The surface this nanobody covers is a largely helical face of an MmcQ/YjbR family DNA-binding protein from Microbacteriaceae, where charged and nonpolar side chains lie side by side. Every structure here is computed, and every verdict on binding comes from assessing those models, with nothing measured.

Target: MAVLDDVRALGAELERSYHAYVRGRLKFRVGQMVYVAFSLDEAVMGFAFPKEERAALVAGNPRKFQMPSESELRFNWVHADLAVLKPSEARELVVDAWRMVVPAKLARAYDLAHPTGPH

Starting nanobody: QVQLQESGGGLVQAGGSLRLSCTTSGLISRIRELSWFRQAPGEEREFVGAIDLISGDLDYADSVKGRFTISRDNAKNTFYLQMNSLKTEDTAVYYCAALRLLVGVYGQDPFYWGQGTQVTVSS

In silico complex, binder last:
């Protein structure tokens, strides 16, 4: 899928981020933390997301986002349907997930290098 | 949405001390880091220091290490910059900033900025 190809490079380019494969499934890691994972058929992207906010995310867009499996419920994790995501959305979700798993000073450095606000 | 309001700026003699406050309101659970930046006239905005709200880790610019201290009072939703041993070079507008989580999901800027408070250090 073009969406997965767009985010694949990002998962290796973000600071401390690298690819891992487990039984053919692509994952993005920082250290030992998996912050993005793809299903084997590449239809679903799992990503780090605050568990306290994911029910509202899913309720607001249930075609795009789904609750994780029962075994995943204790983790900060949610699923997205890759067929529904635009490439730019997928990239932004990957960076959101990466911000959660790196030290804040690395996230700060990234966002200062990619300025968006008036200050 | 987070709102940030700085206070505590003013005129102080070199060698003196000043404490800045930043009151936070809104969706604080979506903030990864609270930070102070400063900008002198004609200069680029400069990082001063930050606290990671998840880990509690502190980070300071080399120019202020040992002189400035960041702390929080969660009961008051207030974030402080204690500035000691002030120098004329510390003269600037000081900004409180929030580095946010869930930026892409909500189509927002990763940083949210306060309005700034002036600190003037006289010799």
């Amino acid at each position: 899928m073009a969406v997965l190809d767009d985010v694949r490079a990002l998962g290796a380019e973000l600071e401390r981020s690298y690819h891992a494969y487990v039984r053919g499934r692509l994952k993005f890691r920082v250290g030992q933390m998996v912050y993005v994972a793809f299903s084997l058929d590449e239809a679903v992207m799992g990503f780090a997301f605050p568990k306290e906010e994911r029910a509202a995310l899913v309720a607001g867009n249930p075609r795009k986002f789904q609750m994780p499996s029962e075994s995943e419920l204790r983790f900060n994790w949610v699923h997205a349907d890759l067929a529904v995501l635009k490439p730019s959305e997928a990239r932004e979700l990957v960076v959101d997930a990466w911000r959660m798993v790196v030290p804040a000073k690395l996230a700060r450095a990234y966002d200062l290098a990619h300025p968006t606000g008036p200050h | 949405q987070v709102q940030l309001q700085e206070s505590g700026g003013g005129l102080v003699q070199a060698g003196g001390s000043l404490r800045l406050s930043c009151t936070t309101s809104g969706l604080i659970s979506r903030i990864r880091e609270l930070s102070w930046f400063r900008q002198a006239p004609g200069e680029e905005r400069e990082f001063v220091g930050a606290i990671d709200l998840i880990s509690g880790d502190l980070d300071y610019a080399d120019s202020v290490k040992g002189r400035f201290t960041i702390s929080r009072d969660n009961a008051k939703n207030t974030f402080y910059l204690q500035m000691n041993s002030l120098k004329t070079e510390d003269t600037a507008v000081y900004y409180c900033a929030a580095l946010r989580l869930l930026v892409g999901v909500y189509g927002q800027d990763p940083f949210y900025w306060g309005q700034g408070t002036q600190v003037t250090v006289s010799s």

Numbering runs sequentially along each chain, without an antibody scheme. Substitutions are always in the binder, and each candidate is compared with the template, the best design so far.

Does D to K at position 109 help or hurt? Result: It helps, in the prediction, and enters the template. This CDR3 aspartate hydrogen-bonds to target T116, whereas lysine finds no steady partner. The contacts don't explain the gain, though removing negative charge near target D111 may contribute.

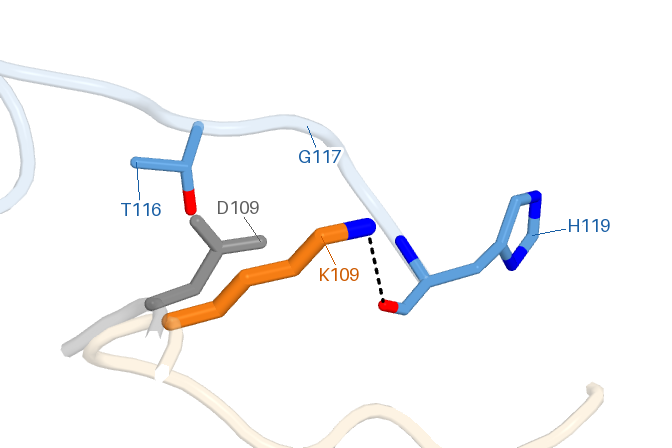
D to K at position 109 near target T116, G117 and H119, with the old side chain gray, the new orange and the target blue. Only one of the repeated predictions is pictured each time, with dashes for its possible hydrogen bonds; the text goes by what most predictions agree on, which may be fewer bonds.

Can you tell me whether Y to R at position 106 improves or worsens binding? Result: It worsens predicted binding, so the template stays. The CDR3 tyrosine's hydrogen bond to target E53 disappears, and arginine makes no lasting contact. New packing of binder L102 against target D96 apparently cannot compensate.

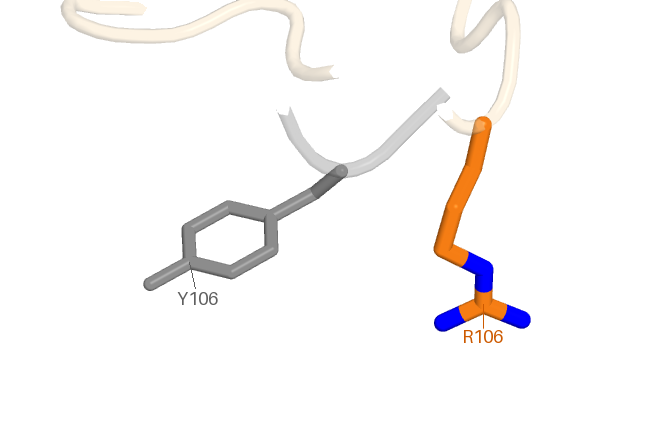
Y to R at position 106, with the old binder overlaid on the new pose.

What comes of E to Q at position 33, R to Q at 100, L to V at 101 and V to L at 103? Result: Predicted binding is greatly impaired, and the template stands. No reliable pose emerges. In the template, CDR1's E33 forms a salt bridge with target R108, which neutral glutamine cannot do. In CDR3, R100 grazes target R99, L101 rests on M100, and V103 meets D96 and R99. No single substitution can be blamed.

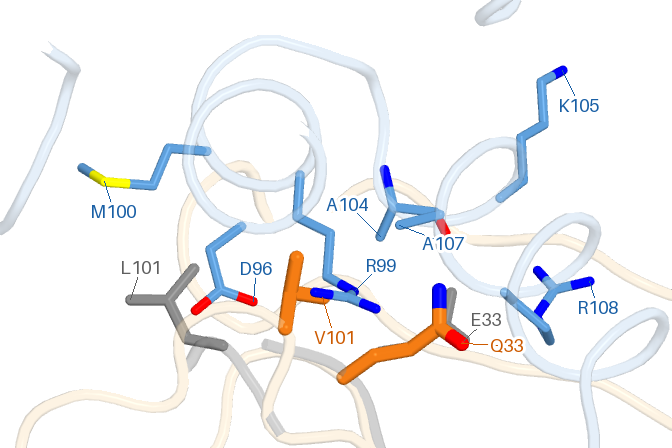
E to Q at 33 and L to V at 101, overlaid on the template's pose near target M100 and R108.

Do R to N at position 30 and R to L at 32 help or hurt? Result: They help in the model, and both are carried forward. In CDR1, position 30 trades a salt bridge with target E53 for a hydrogen bond. Position 32 gives up bonds to the backbone of target R99 and V102 and packs against R99, where leucine may suit the long nonpolar stem. The pose shifts: binder L101 gains target P50, D96 and R99, while L102 leaves F49 and P50.

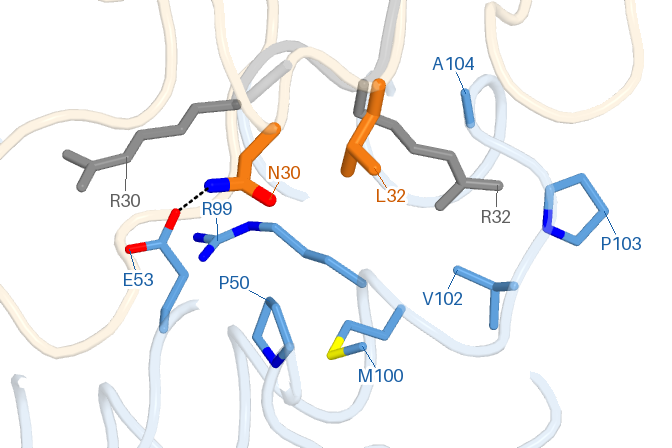
R to N at 30 and R to L at 32 near target E53, R99 and V102.

Does V to I at position 105 improve or worsen binding? Result: It worsens the prediction sharply and is dropped. This CDR3 valine only brushes target E92, yet with isoleucine the model cannot place the binder reliably. So light a contact does not explain the loss.

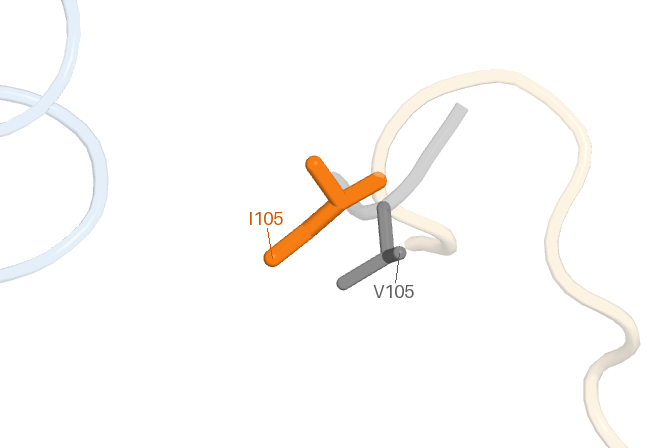
V to I at position 105.

Briefly: L to V at position 101, G to P at 104, K to Q at 109 and F to G at 111? Result: They severely impair modelled binding, and none is kept. All lie in CDR3, and the pose becomes uncertain. Valine shortens a well-packed leucine, proline restricts a flexible glycine, and glutamine replaces a lysine now resting on target T116. Glycine removes the ring lying against target R108, D111 and L112. Any of these could matter.

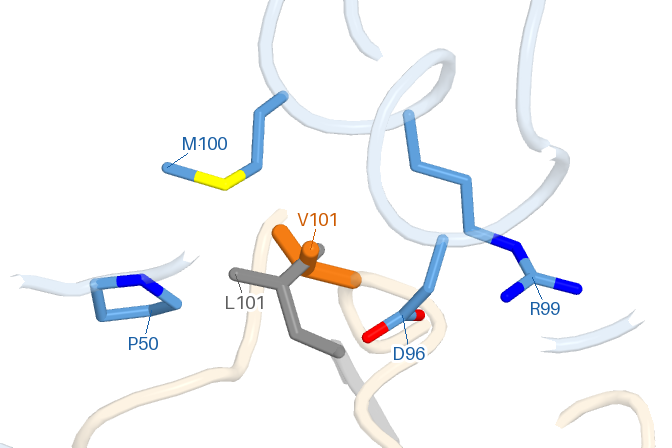
L to V at 101, overlaid on the template's pose near target P50, D96, R99 and M100.

Do L to K at position 101 and Y to N at 106 help or hurt? Result: They hurt predicted binding, leaving the template unchanged. Leucine touches target P50, D96, R99 and M100, but lysine retains only M100. Tyrosine, which in this template lies along target S88, E89 and E92, gives way to a short asparagine with no stable contact. Lost packing is a plausible cause, and binder N30 also loses its bond to target E53.

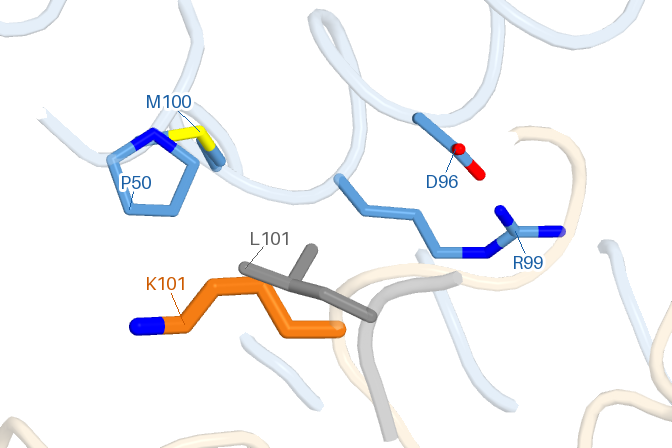
L to K at 101 near target P50, D96, R99 and M100.

Can you tell how binding responds to N to R at position 30, L to R at 32, Y to R at 106 and Q to E at 108? Result: It is predicted to worsen greatly, so all are discarded. The CDR1 arginines recover their original contacts. In CDR3, R106 bonds to target S88 without forming a salt bridge, and position 108 has no steady partner either way. Binder L101 loses target D96 and R99, suggesting that the earlier rearrangement is partly undone.

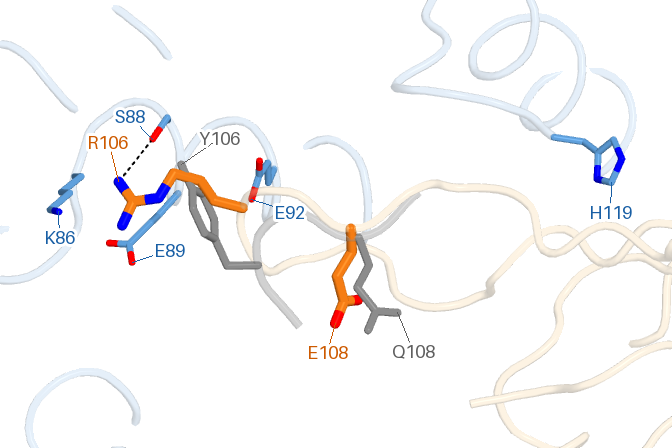
Y to R at 106 and Q to E at 108 near target S88, E89 and E92.

Briefly: L to P at position 99 and binding? Result: A large predicted loss, and leucine stays. This CDR3 residue packs against target A107, R108 and D111, while the proline candidate has no dependable pose. Proline probably both removes packing and distorts the base of the loop.

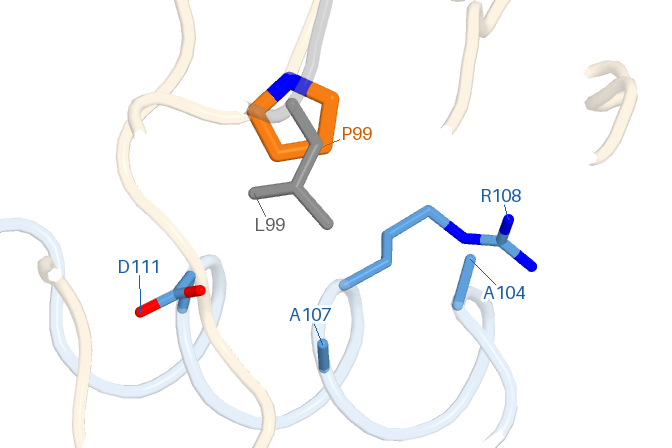
L to P at 99, overlaid on the template's pose near target A107, R108 and D111.

Do L to S at position 102 and K to F at 109 help or hurt? Result: They hurt badly in the model and are set aside. Serine preserves CDR3's backbone hydrogen bond to target D96 but loses leucine's packing there. At 109, contact moves from target T116 to P115. The backbone bond may need side-chain support, though the two effects cannot be separated.

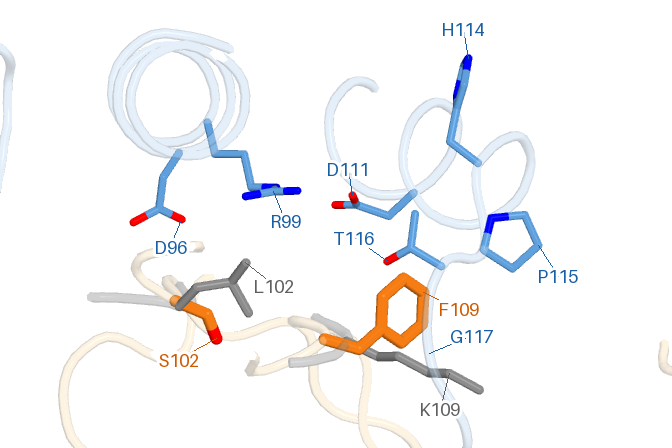
L to S at 102 and K to F at 109 near target D96, P115 and T116.

Do L to Y at position 32 and L to W at 101 improve or worsen binding? Result: They worsen it greatly in the prediction, and both leucines remain. Tyrosine reaches beyond target R99 to A104, A107 and D111. Tryptophan bonds to the target's R99 backbone but gives up P50 and D96. Meanwhile binder L99 loses target A107 and D111, so the large rings may be displacing useful packing.

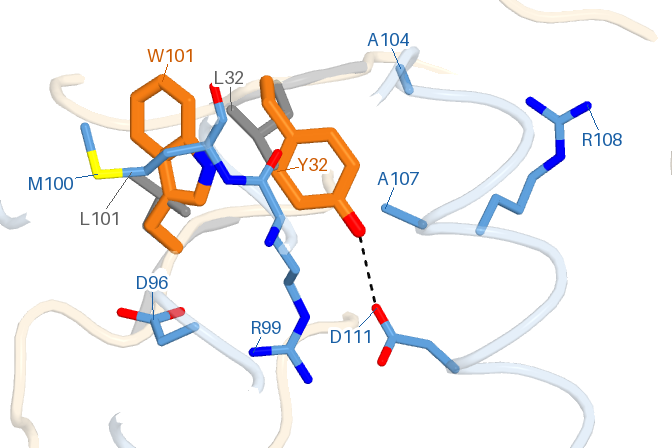
L to Y at 32 and L to W at 101 near target R99, M100, A107 and D111.

What about E to N at position 33 with L to D at 101? Result: Modelled binding is heavily impaired, and the template holds. No trustworthy pose is found. Asparagine removes the charge paired with target R108, and aspartate brings charge to a packing site beside the target's acidic D96. Either could be costly.

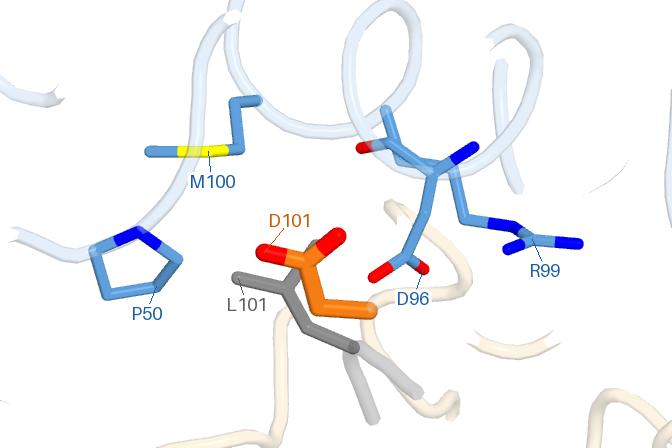
L to D at 101, overlaid on the template's pose near target D96, R99 and M100.

Does D to L at position 59 help or hurt? Result: It hurts greatly by prediction and is not adopted. This CDR2 aspartate forms a salt bridge with target R108, and with leucine the binder has no convincing placement. Since the substitution comes alone, it suggests that this charge pair matters.

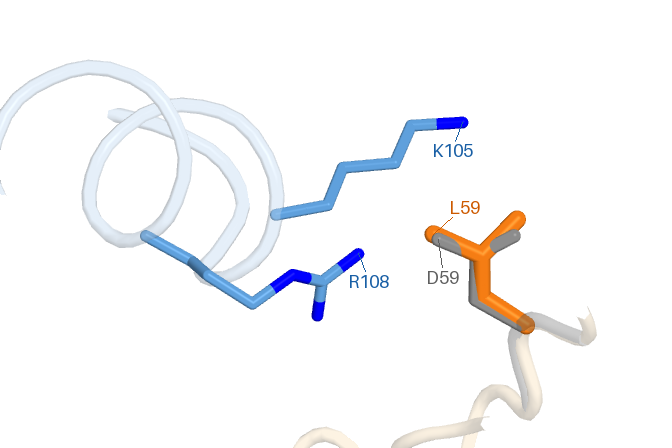
D to L at 59, overlaid on the template's pose near target K105 and R108.

Can you tell what L to P at position 32, D to E at 52, G to V at 107 and F to W at 111 do to binding? Result: They make the prediction much worse, and the template stays. The pose is unresolved. In the template, these positions meet target R99, A104, E92 and the R108 region, respectively. Proline constrains CDR1 and the others add bulk to CDR2 and CDR3, so strain or crowding is possible.

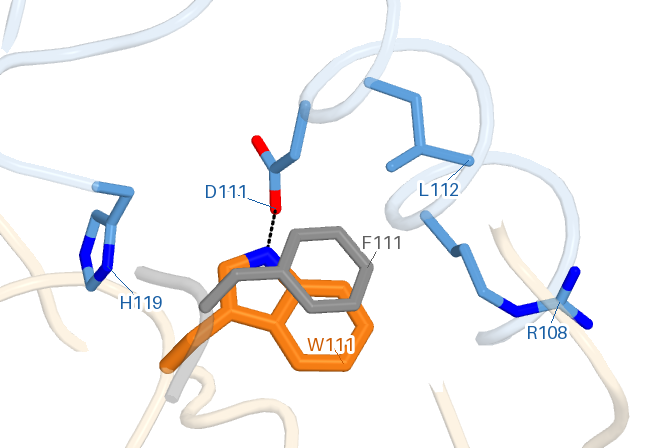
F to W at 111 near target R108, D111 and L112.

Briefly: S to H at position 29, I to V at 31, I to R at 54 and Y to R at 106? Result: They improve predicted binding, and all enter the template. In CDR1, histidine turns a glancing contact with target E53 into a hydrogen bond, while position 31 remains without a steady partner. CDR2's position 54, previously unengaged, now bonds to the backbone of target R99, M100 and V102, where carbonyls at a helix end should welcome arginine. R106 keeps tyrosine's bond to target S88 and adds salt bridges with E89 and E92, although binder G107 loses its bond to E92. Credit belongs to the group, and the earlier R106 candidates suggest that its value depends on context.

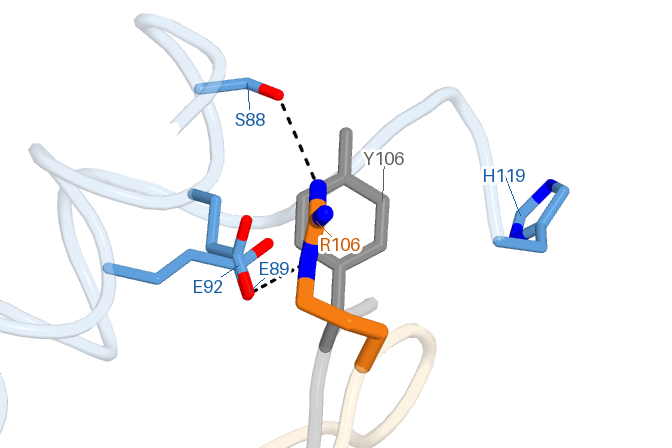
Y to R at 106 near target S88, E89 and E92.

This candidate is the best overall, with a confidently modelled interface and far better predicted binding than the start.

Final nanobody: QVQLQESGGGLVQAGGSLRLSCTTSGLIHNVLELSWFRQAPGEEREFVGAIDLRSGDLDYADSVKGRFTISRDNAKNTFYLQMNSLKTEDTAVYYCAALRLLVGVRGQKPFYWGQGTQVTVSS

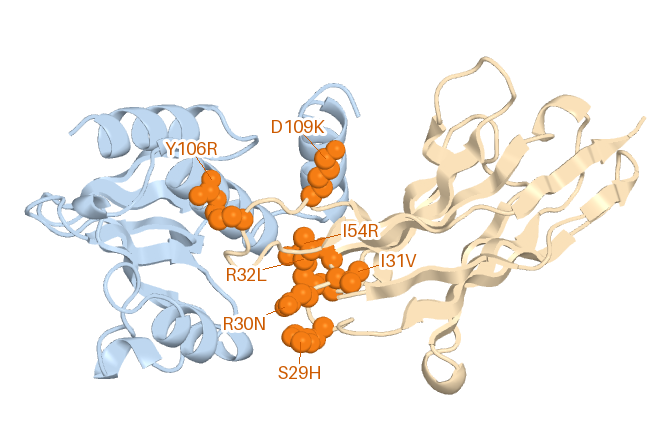
The final complex, with the target pale blue, the binder pale orange and side chains that differ from the start as orange spheres.

So what does this target want? The predictions favor acidic binder residues at 33 and 59 facing target R108, with the clearest evidence for 59. They favor nonpolar packing from leucines at 32, 99, 101 and 102 and phenylalanine at 111, together with CDR3 backbone bonds to target D96. The best model also has neutral polar or weakly basic groups at 29 and 30 for target E53, arginine at 54 for the backbone around target M100, and arginine at 106 where it can reach target E89 and E92. Lysine is preferred to aspartate at 109.

The predictions argue against proline at 99, leucine at 59 and even isoleucine at 105. Less certainly, because these come in groups, they disfavor replacing L101, enlarging L32 and restoring the CDR1 arginines. Added contacts are not enough by themselves, since they may come at the expense of the central packing.